The target was the ribonuclease P protein component from Lentisphaera.

Target sequence: MTEPSQDSHKKSLVTLSSDLSFPKSHRLVKGHEFRYMRENAESIRGKSIILCYAPAPDDQRRLGIVVSKRFHKHAVKRNRAKRIIREAYRHLQDKLPNCWFVIISRAHLSGKSSIEVQEELLKLIDKSKLV

Starting binder: MRIIFFITEDGSIVFVLYEEGRYVIYAWNEDRAIPLPPDMTEDEAIEAARERFPGAEIVVYDDE

A model of the two together, with the target as the first chain:
């Protein structure tokens, strides 16, 4: 039995294995999957993100993250935006049904903290009536 | 895969996909599609979409 109080970095690594994993099978990767989202998804617009969702045809929760290139000319800033959105989603995903999700960044995201984006995502999930 | 999204001024989502030899402009959550001429480059398809949706915010899905 592993003691979580022995190493703070150790707890972080264990957490990724159970609740915050984001394996390739949980991502949207093909054009026909985005066509499905186009045809079936509802969307809710927030200030920093847009949440799109539809029932999962394969009964598997999946995520696609879309970030602006026009407002983040540096790869580091675009990768930061992806990480913020992915982290927010990972904290909330255990409460979500098996839907396909697309989260689209908006320009206002560049001035937001990860906590602010997480709070916004929670509000959009509440509006969607998914939980 | 690479998908270009446009967020229109009224908040609608439009995106451009390469399918079967051409780019197609899709309106999100609608049945309408606008196929573009074959052999357009990505930049040309983006400009065609930008002309249809002036002022739209452009975002990109970039999957490795």
């Amino acid at each position: 039995m592993t003691e979580p109080s022995q190493d703070s970095h150790k707890k972080s690594l264990v957490t990724l294995s159970s609740d915050l994993s984001f394996p390739k099978s949980h991502r949207l990767v093909k054009g026909h999957e985005f066509r499905y989202m186009r045809e079936n998804a509802e969307s809710i617009r927030g200030k920093s993100i847009i949440l799109c969702y539809a029932p999962a045809p394969d009964d598997q929760r999946r995520l696609g993250i879309v970030v602006s290139k026009r407002f983040h000319k540096h790869a580091v800033k675009r990768n930061r935006a992806k990480r913020i959105i992915r982290e927010a989603y990972r904290h909330l995903q255990d409460k979500l049904p098996n839907c396909w999700f697309v989260i689209i960044s908006r320009a206002h995201l560049s001035g937001k903290s990860s906590i602010e984006v997480q709070e916004e995502l929670l509000k959009l999930i509440d509006k969607s009536k998914l939980v | 895969m690479r998908i270009i999204f446009f967020i229109t001024e009224d908040g609608s989502i439009v995106f451009v996909l390469y399918e079967e030899g051409r780019y197609v402009i899709y309106a999100w959550n609608e049945d309408r599609a606008i196929p573009l001429p074959p052999d357009m480059t990505e930049d040309e398809a983006i400009e065609a979409a930008r002309e249809r949706f002036p002022g739209a915010e452009i975002v990109v899905y970039d999957d490795e």

All structures and substitution effects described here were computed, not measured.

The first design combined I13N, A27Y, W28Y and D31Y in a starting binder that could not be placed reliably on the target. The set was predicted to be deleterious. Its placement was also uncertain, leaving no contacts to interpret, and the starting sequence remained the baseline.

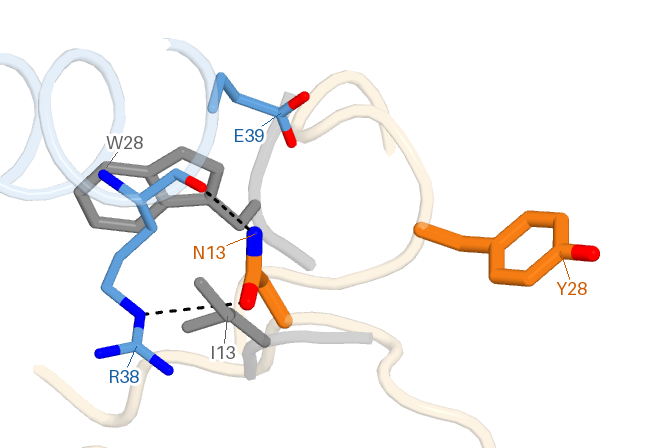
W28Y and I13N near target R38 and E39, with the old binder overlaid on the new pose (old side chains gray, new ones orange, target residues blue). Each close-up shows one of several predicted models, with close polar atoms joined by dashes; some don't hold up in repeat predictions, and the text doesn't count them.

F15V and E30S came next, again with no known contacts for the old residues. The pair was predicted to be strongly beneficial and became the baseline. The binder now had a defined pose, with V15 against target R38 and S30 grazing target R38 and E39. The smaller valine may have made room for the arginine, or removing glutamate may have eased repulsion from E39.

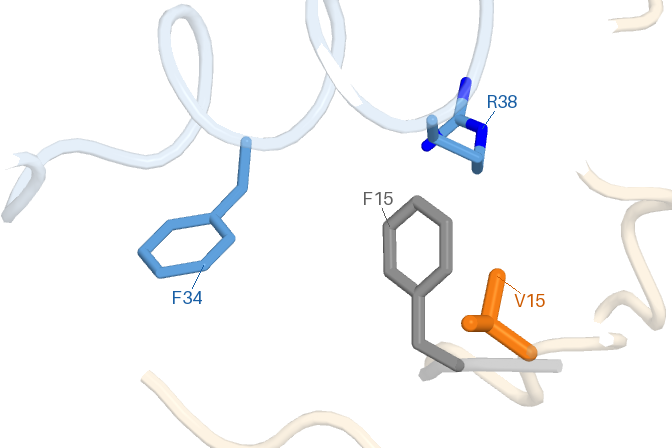
F15V beside target F34 and R38.

W28N was paired with I58L. Binder W28 had packed against target M37, R38, A41 and C52 and hydrogen-bonded to the A41 backbone, whereas I58 only brushed target S68 and R70. The prediction was strongly deleterious, and no reliable pose remained. Loss of tryptophan was the likelier cause, since asparagine cannot cover the same broad, largely nonpolar surface.

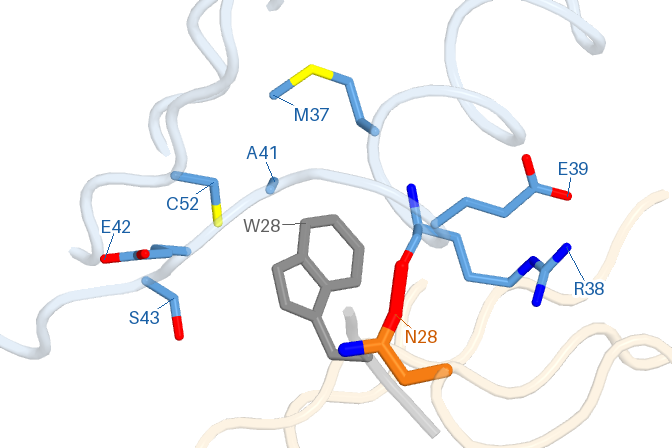
W28N among target M37, R38, A41 and C52.

D31N removed a charge from a binder loop position with no stable target contact. Predicted to be beneficial, it was kept. N31 made no stable contact either, so the gain had no direct explanation. Elsewhere, binder M1 met target K30, binder E19 formed a salt bridge with target R35, and binder L17 ceased packing against target R38.

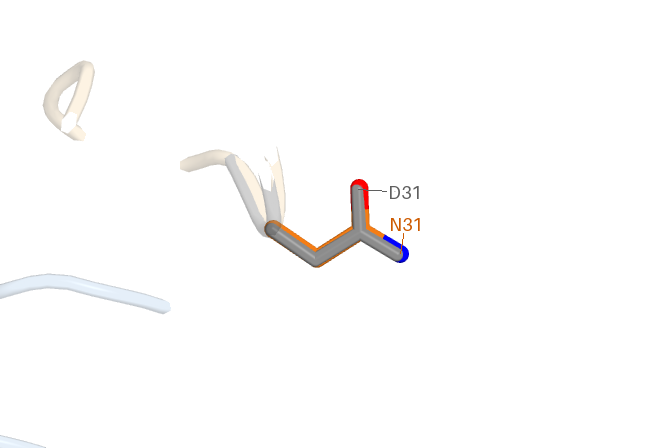
D31N, with no target residue close enough to show.

I7L altered a residue in the binder's first strand that rested on target I50. This was predicted to be beneficial and entered the baseline. Leucine kept that contact, while binder S12 gained a backbone hydrogen bond to target R45, L17 returned to target R38, and the E19 salt bridge disappeared. Leucine's different branching perhaps seated the strand better on this hydrophobic patch.

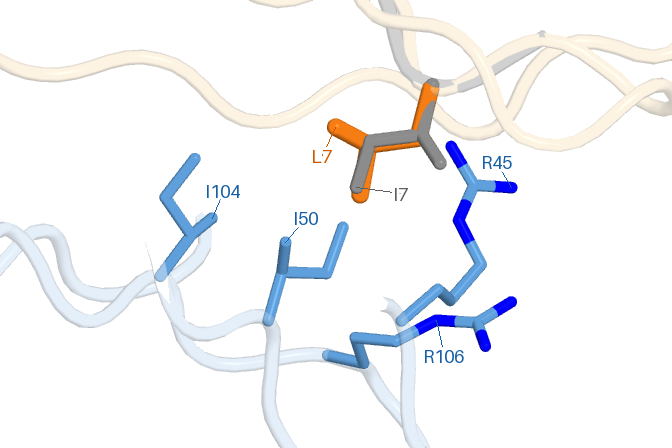
I7L near target R45, I50 and I104.

The next design carried F5Y and S30R. F5 had lain against target V66 and I104, and S30 had shared a backbone hydrogen bond with target E39. Together they were predicted to be strongly deleterious. The pose became uncertain, possibly because the new arginine was bulky and repelled by target R38, although this design could not separate the two substitutions.

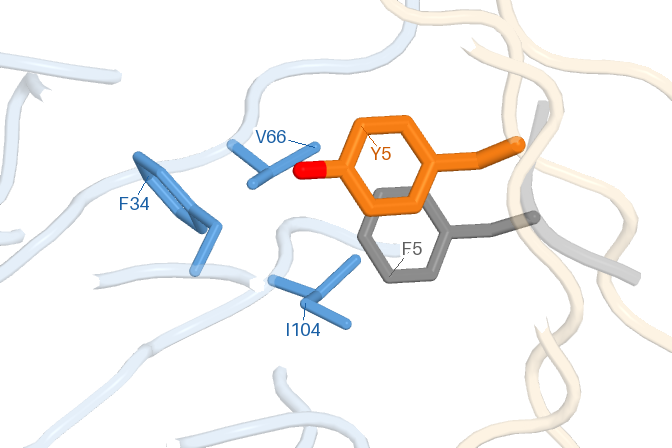
F5Y beside target F34, V66 and I104.

T8L, Y18K, R50E and V59A were introduced together. The T8 backbone had bonded to target R45, V59 had packed against target S68 and I104, and Y18 and R50 had no lasting contacts. The combination was predicted to be beneficial, and all four were retained. L8 preserved the backbone bond, and A59 lightly touched target V66 through K69, I104 and S105. Binder I58 and V60 gained backbone-to-backbone hydrogen bonds with target K69 and V67, respectively. A smaller residue at 59 plausibly let the strands approach and pair.

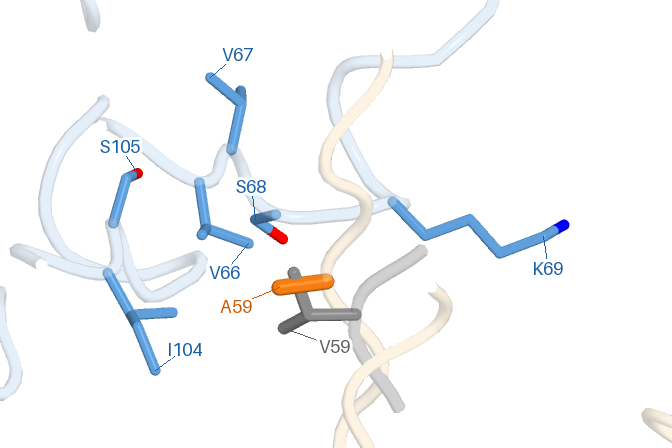
V59A facing target V66 through K69, I104 and S105.

Another design combined R2K, E57Q, A59P and Y61F. R2 had grazed target H72, and A59 lay in the paired strand. E57 had formed a salt bridge with target R106 and bonded to the A107 backbone, while Y61 had contacted target F34, V66 and the L28 backbone. The predicted effect was strongly deleterious, with no dependable pose. Proline, which lacks an amide hydrogen and distorts strands, was a likely cause, as was the lost charge at 57.

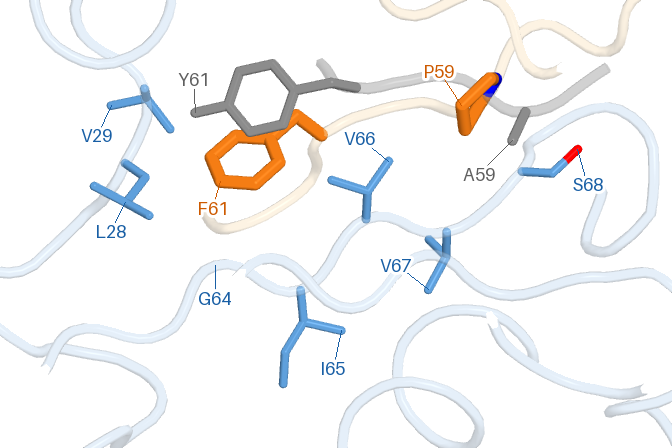
Y61F and A59P near target L28, V29 and G64 through S68.

F5V alone shortened the side chain lying on target V66 and I104. It was predicted to be strongly deleterious. Valine reached only V66, and new contacts elsewhere with target H72 and S68 did not compensate. The site appeared to need the bulk or flat face of a ring.

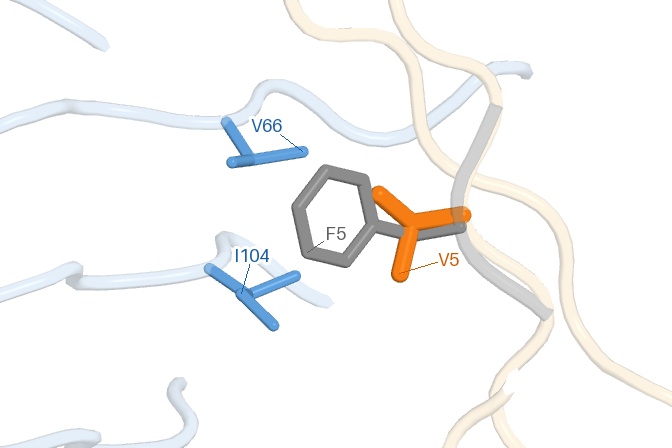
F5V beside target V66 and I104.

Y26R and Y61R replaced tyrosines that had touched, respectively, target R38 and target L28, F34 and V66. This pair was also predicted to be strongly deleterious. R26 placed a positive charge beside target R38, suggesting repulsion. R61 still met target F34 and bonded to the V29 backbone, but binder M1 lost its packing on target K30, G31 and F34.

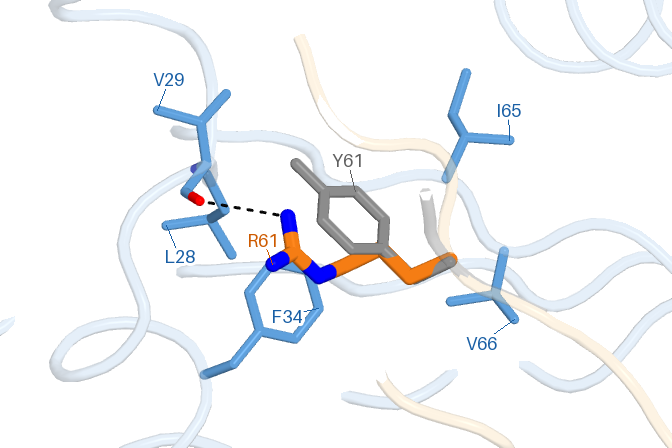
Y61R among target L28, V29, F34 and V66.

E64D shortened the binder's terminal residue, which had no consistent partner. The prediction was neutral, and the baseline kept glutamate. Aspartate merely brushed target K82, consistent with a peripheral position.

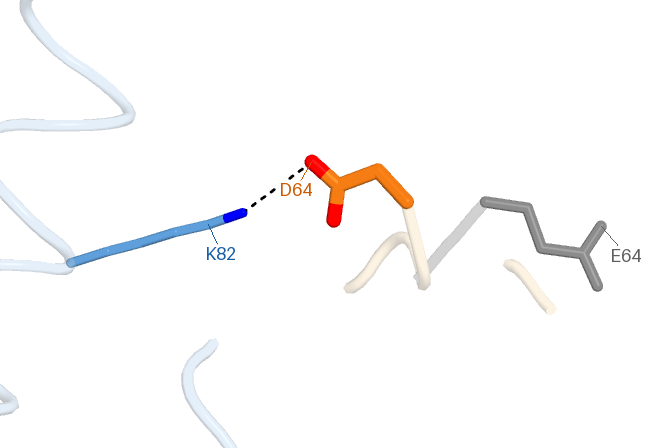
E64D near target K82.

F5Y then reappeared with L17Q. F5 had packed against target V66 and I104, and L17 had only skimmed target R38. This design was predicted to be beneficial and became the baseline. Q17 hydrogen-bonded to target R38, Y5 kept only the V66 contact, and binder R2 and V60 engaged target H72. Glutamine probably suited the arginine's polar tip better than leucine did. Tolerance of tyrosine here pointed to S30R as the earlier liability, and suggested that ring size at 5 mattered more than reaching target I104.

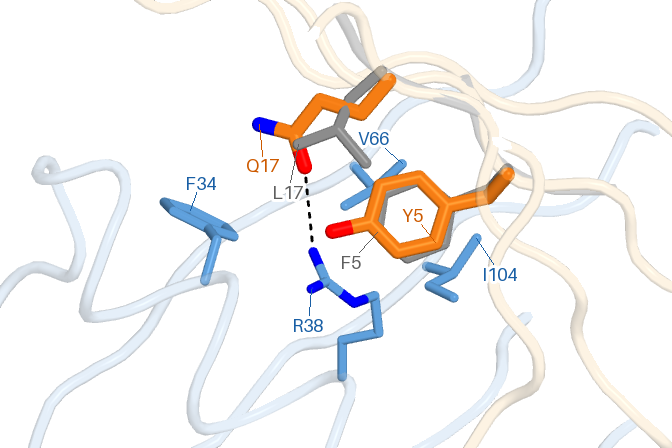
F5Y and L17Q with target F34, R38, V66 and I104.

E57D and Y61S shortened residues that had engaged target R106 and A107, and target F34 and V66, respectively. The result was predicted to be strongly deleterious. D57 lost the salt bridge and hydrogen bond, and S61 only grazed target V66 and V67. Aspartate apparently had the charge but not the reach, while serine offered little packing surface. Either loss could have dominated.

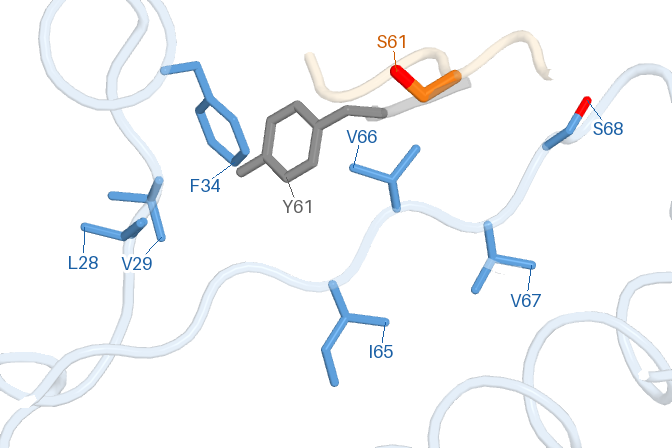
Y61S near target F34, V66 and V67.

The reversion Y5F was combined with A59Y. Y5 had rested on target V66, and A59 had sat lightly against the target strands around S68 and I104. A strongly deleterious effect was predicted. F5 regained target I104 and Y59 packed against target S68, F71 and R106, but binder R2, L7 and S12 lost contacts with target H72, I104 and R45, respectively. Since phenylalanine had served in earlier baselines, the bulk at 59 probably shifted the binder.

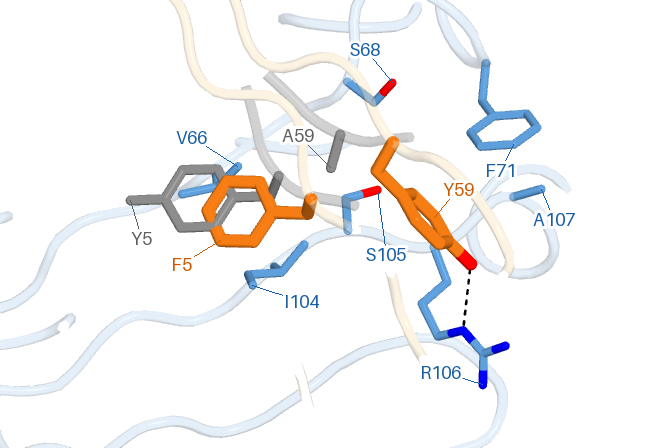
A59Y and Y5F among target V66, S68, F71, I104 and R106.

Y61L replaced the ring that lay on target F34 and V66. It was predicted to be neutral and was not adopted. Leucine retained only F34, and binder V60 lost its packing on target H72. A sizeable aliphatic side chain thus seemed sufficient at 61.

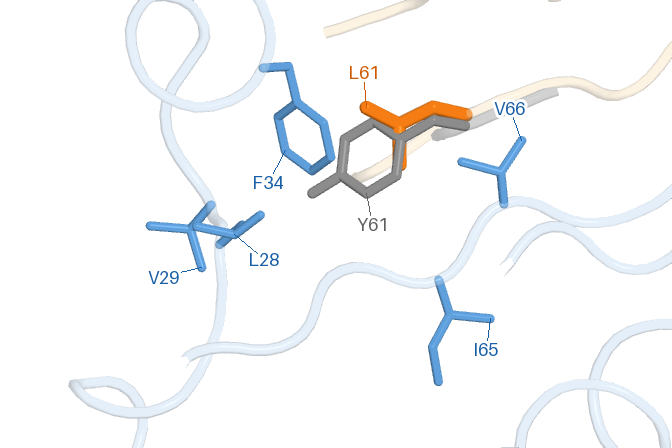
Y61L beside target F34 and V66.

I3Y and Y61F changed two residues that both touched target F34, with Y61 also reaching V66. The pair was predicted to be deleterious. Those contacts persisted and binder Y5 gained target I104, so the contacts did not explain the decline. Given the tolerance of leucine at 61, crowding by Y3 was the more plausible cause.

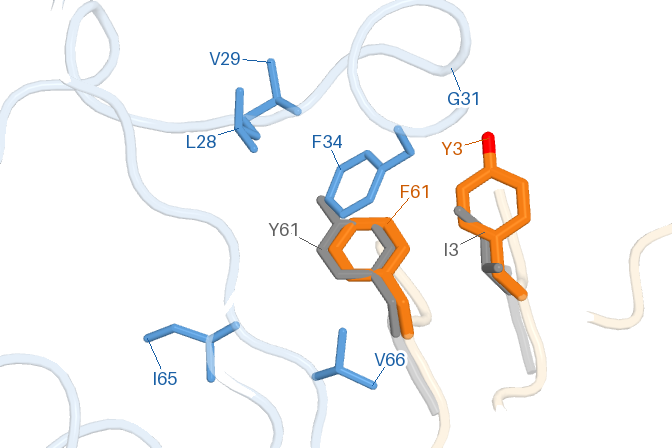
Y61F and I3Y around target G31, F34 and V66.

L7D was tested with G11T. L7 had packed against target I50 and I104, and the G11 backbone had bonded to target R45. The design was predicted to be strongly deleterious and could no longer be positioned with confidence. Burying a carboxylate against isoleucines would be costly, and threonine may also have disfavored a backbone shape available to glycine.

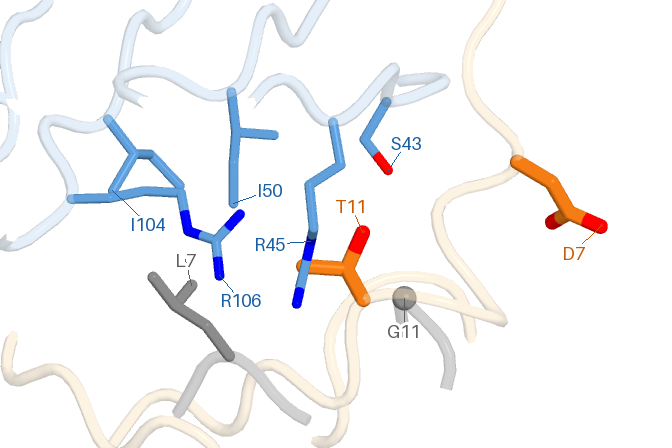
L7D and G11T overlaid on the earlier design's pose, near target R45, I50 and I104.

The best design was therefore the baseline established by F5Y and L17Q, which also carried I7L, T8L, F15V, Y18K, E30S, D31N, R50E and V59A. Together these were predicted to be strongly beneficial relative to the start, and the interface was modelled with confidence.

Final binder: MRIIYFLLEDGSIVVVQKEEGRYVIYAWNSNRAIPLPPDMTEDEAIEAAEERFPGAEIAVYDDE

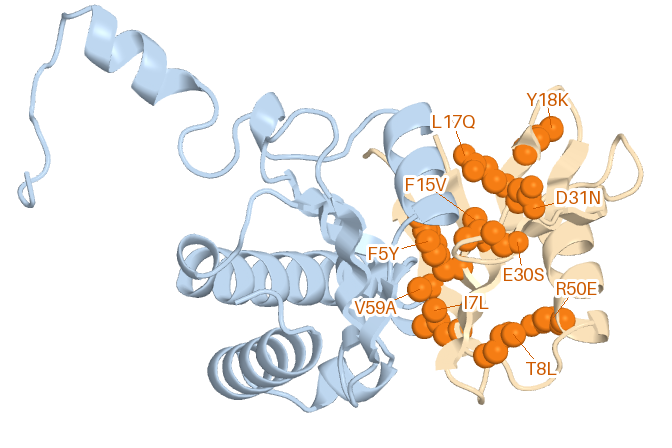
The final complex, with the target pale blue, the binder pale orange and side chains that differ from the start as orange spheres.

Overall, the predictions favored a binder whose backbone at 58 and 60 paired with target K69 and V67, with a small alanine at 59 and a glutamate at 57 long enough to reach target R106. They favored nonpolar cover for target F34, V66, I50 and I104, supplied by binder M1, I3, an aromatic ring at 5, leucine at 7, and tyrosine or leucine at 61. Around target R38, the preferred binder residues were a broad W28, an aromatic Y26, a compact V15 and a hydrogen-bonding Q17, with small, uncharged polar residues at 30 and 31. The binder backbone at 8, 11 and 12 held target R45.

The clearest change to avoid was shrinking binder position 5 to valine. Designs with several substitutions also argued, less directly, against arginine at 26 or 30, charge at 7, tyrosine at 3, proline or bulk at 59, and short polar replacements at 28, 57 or 61.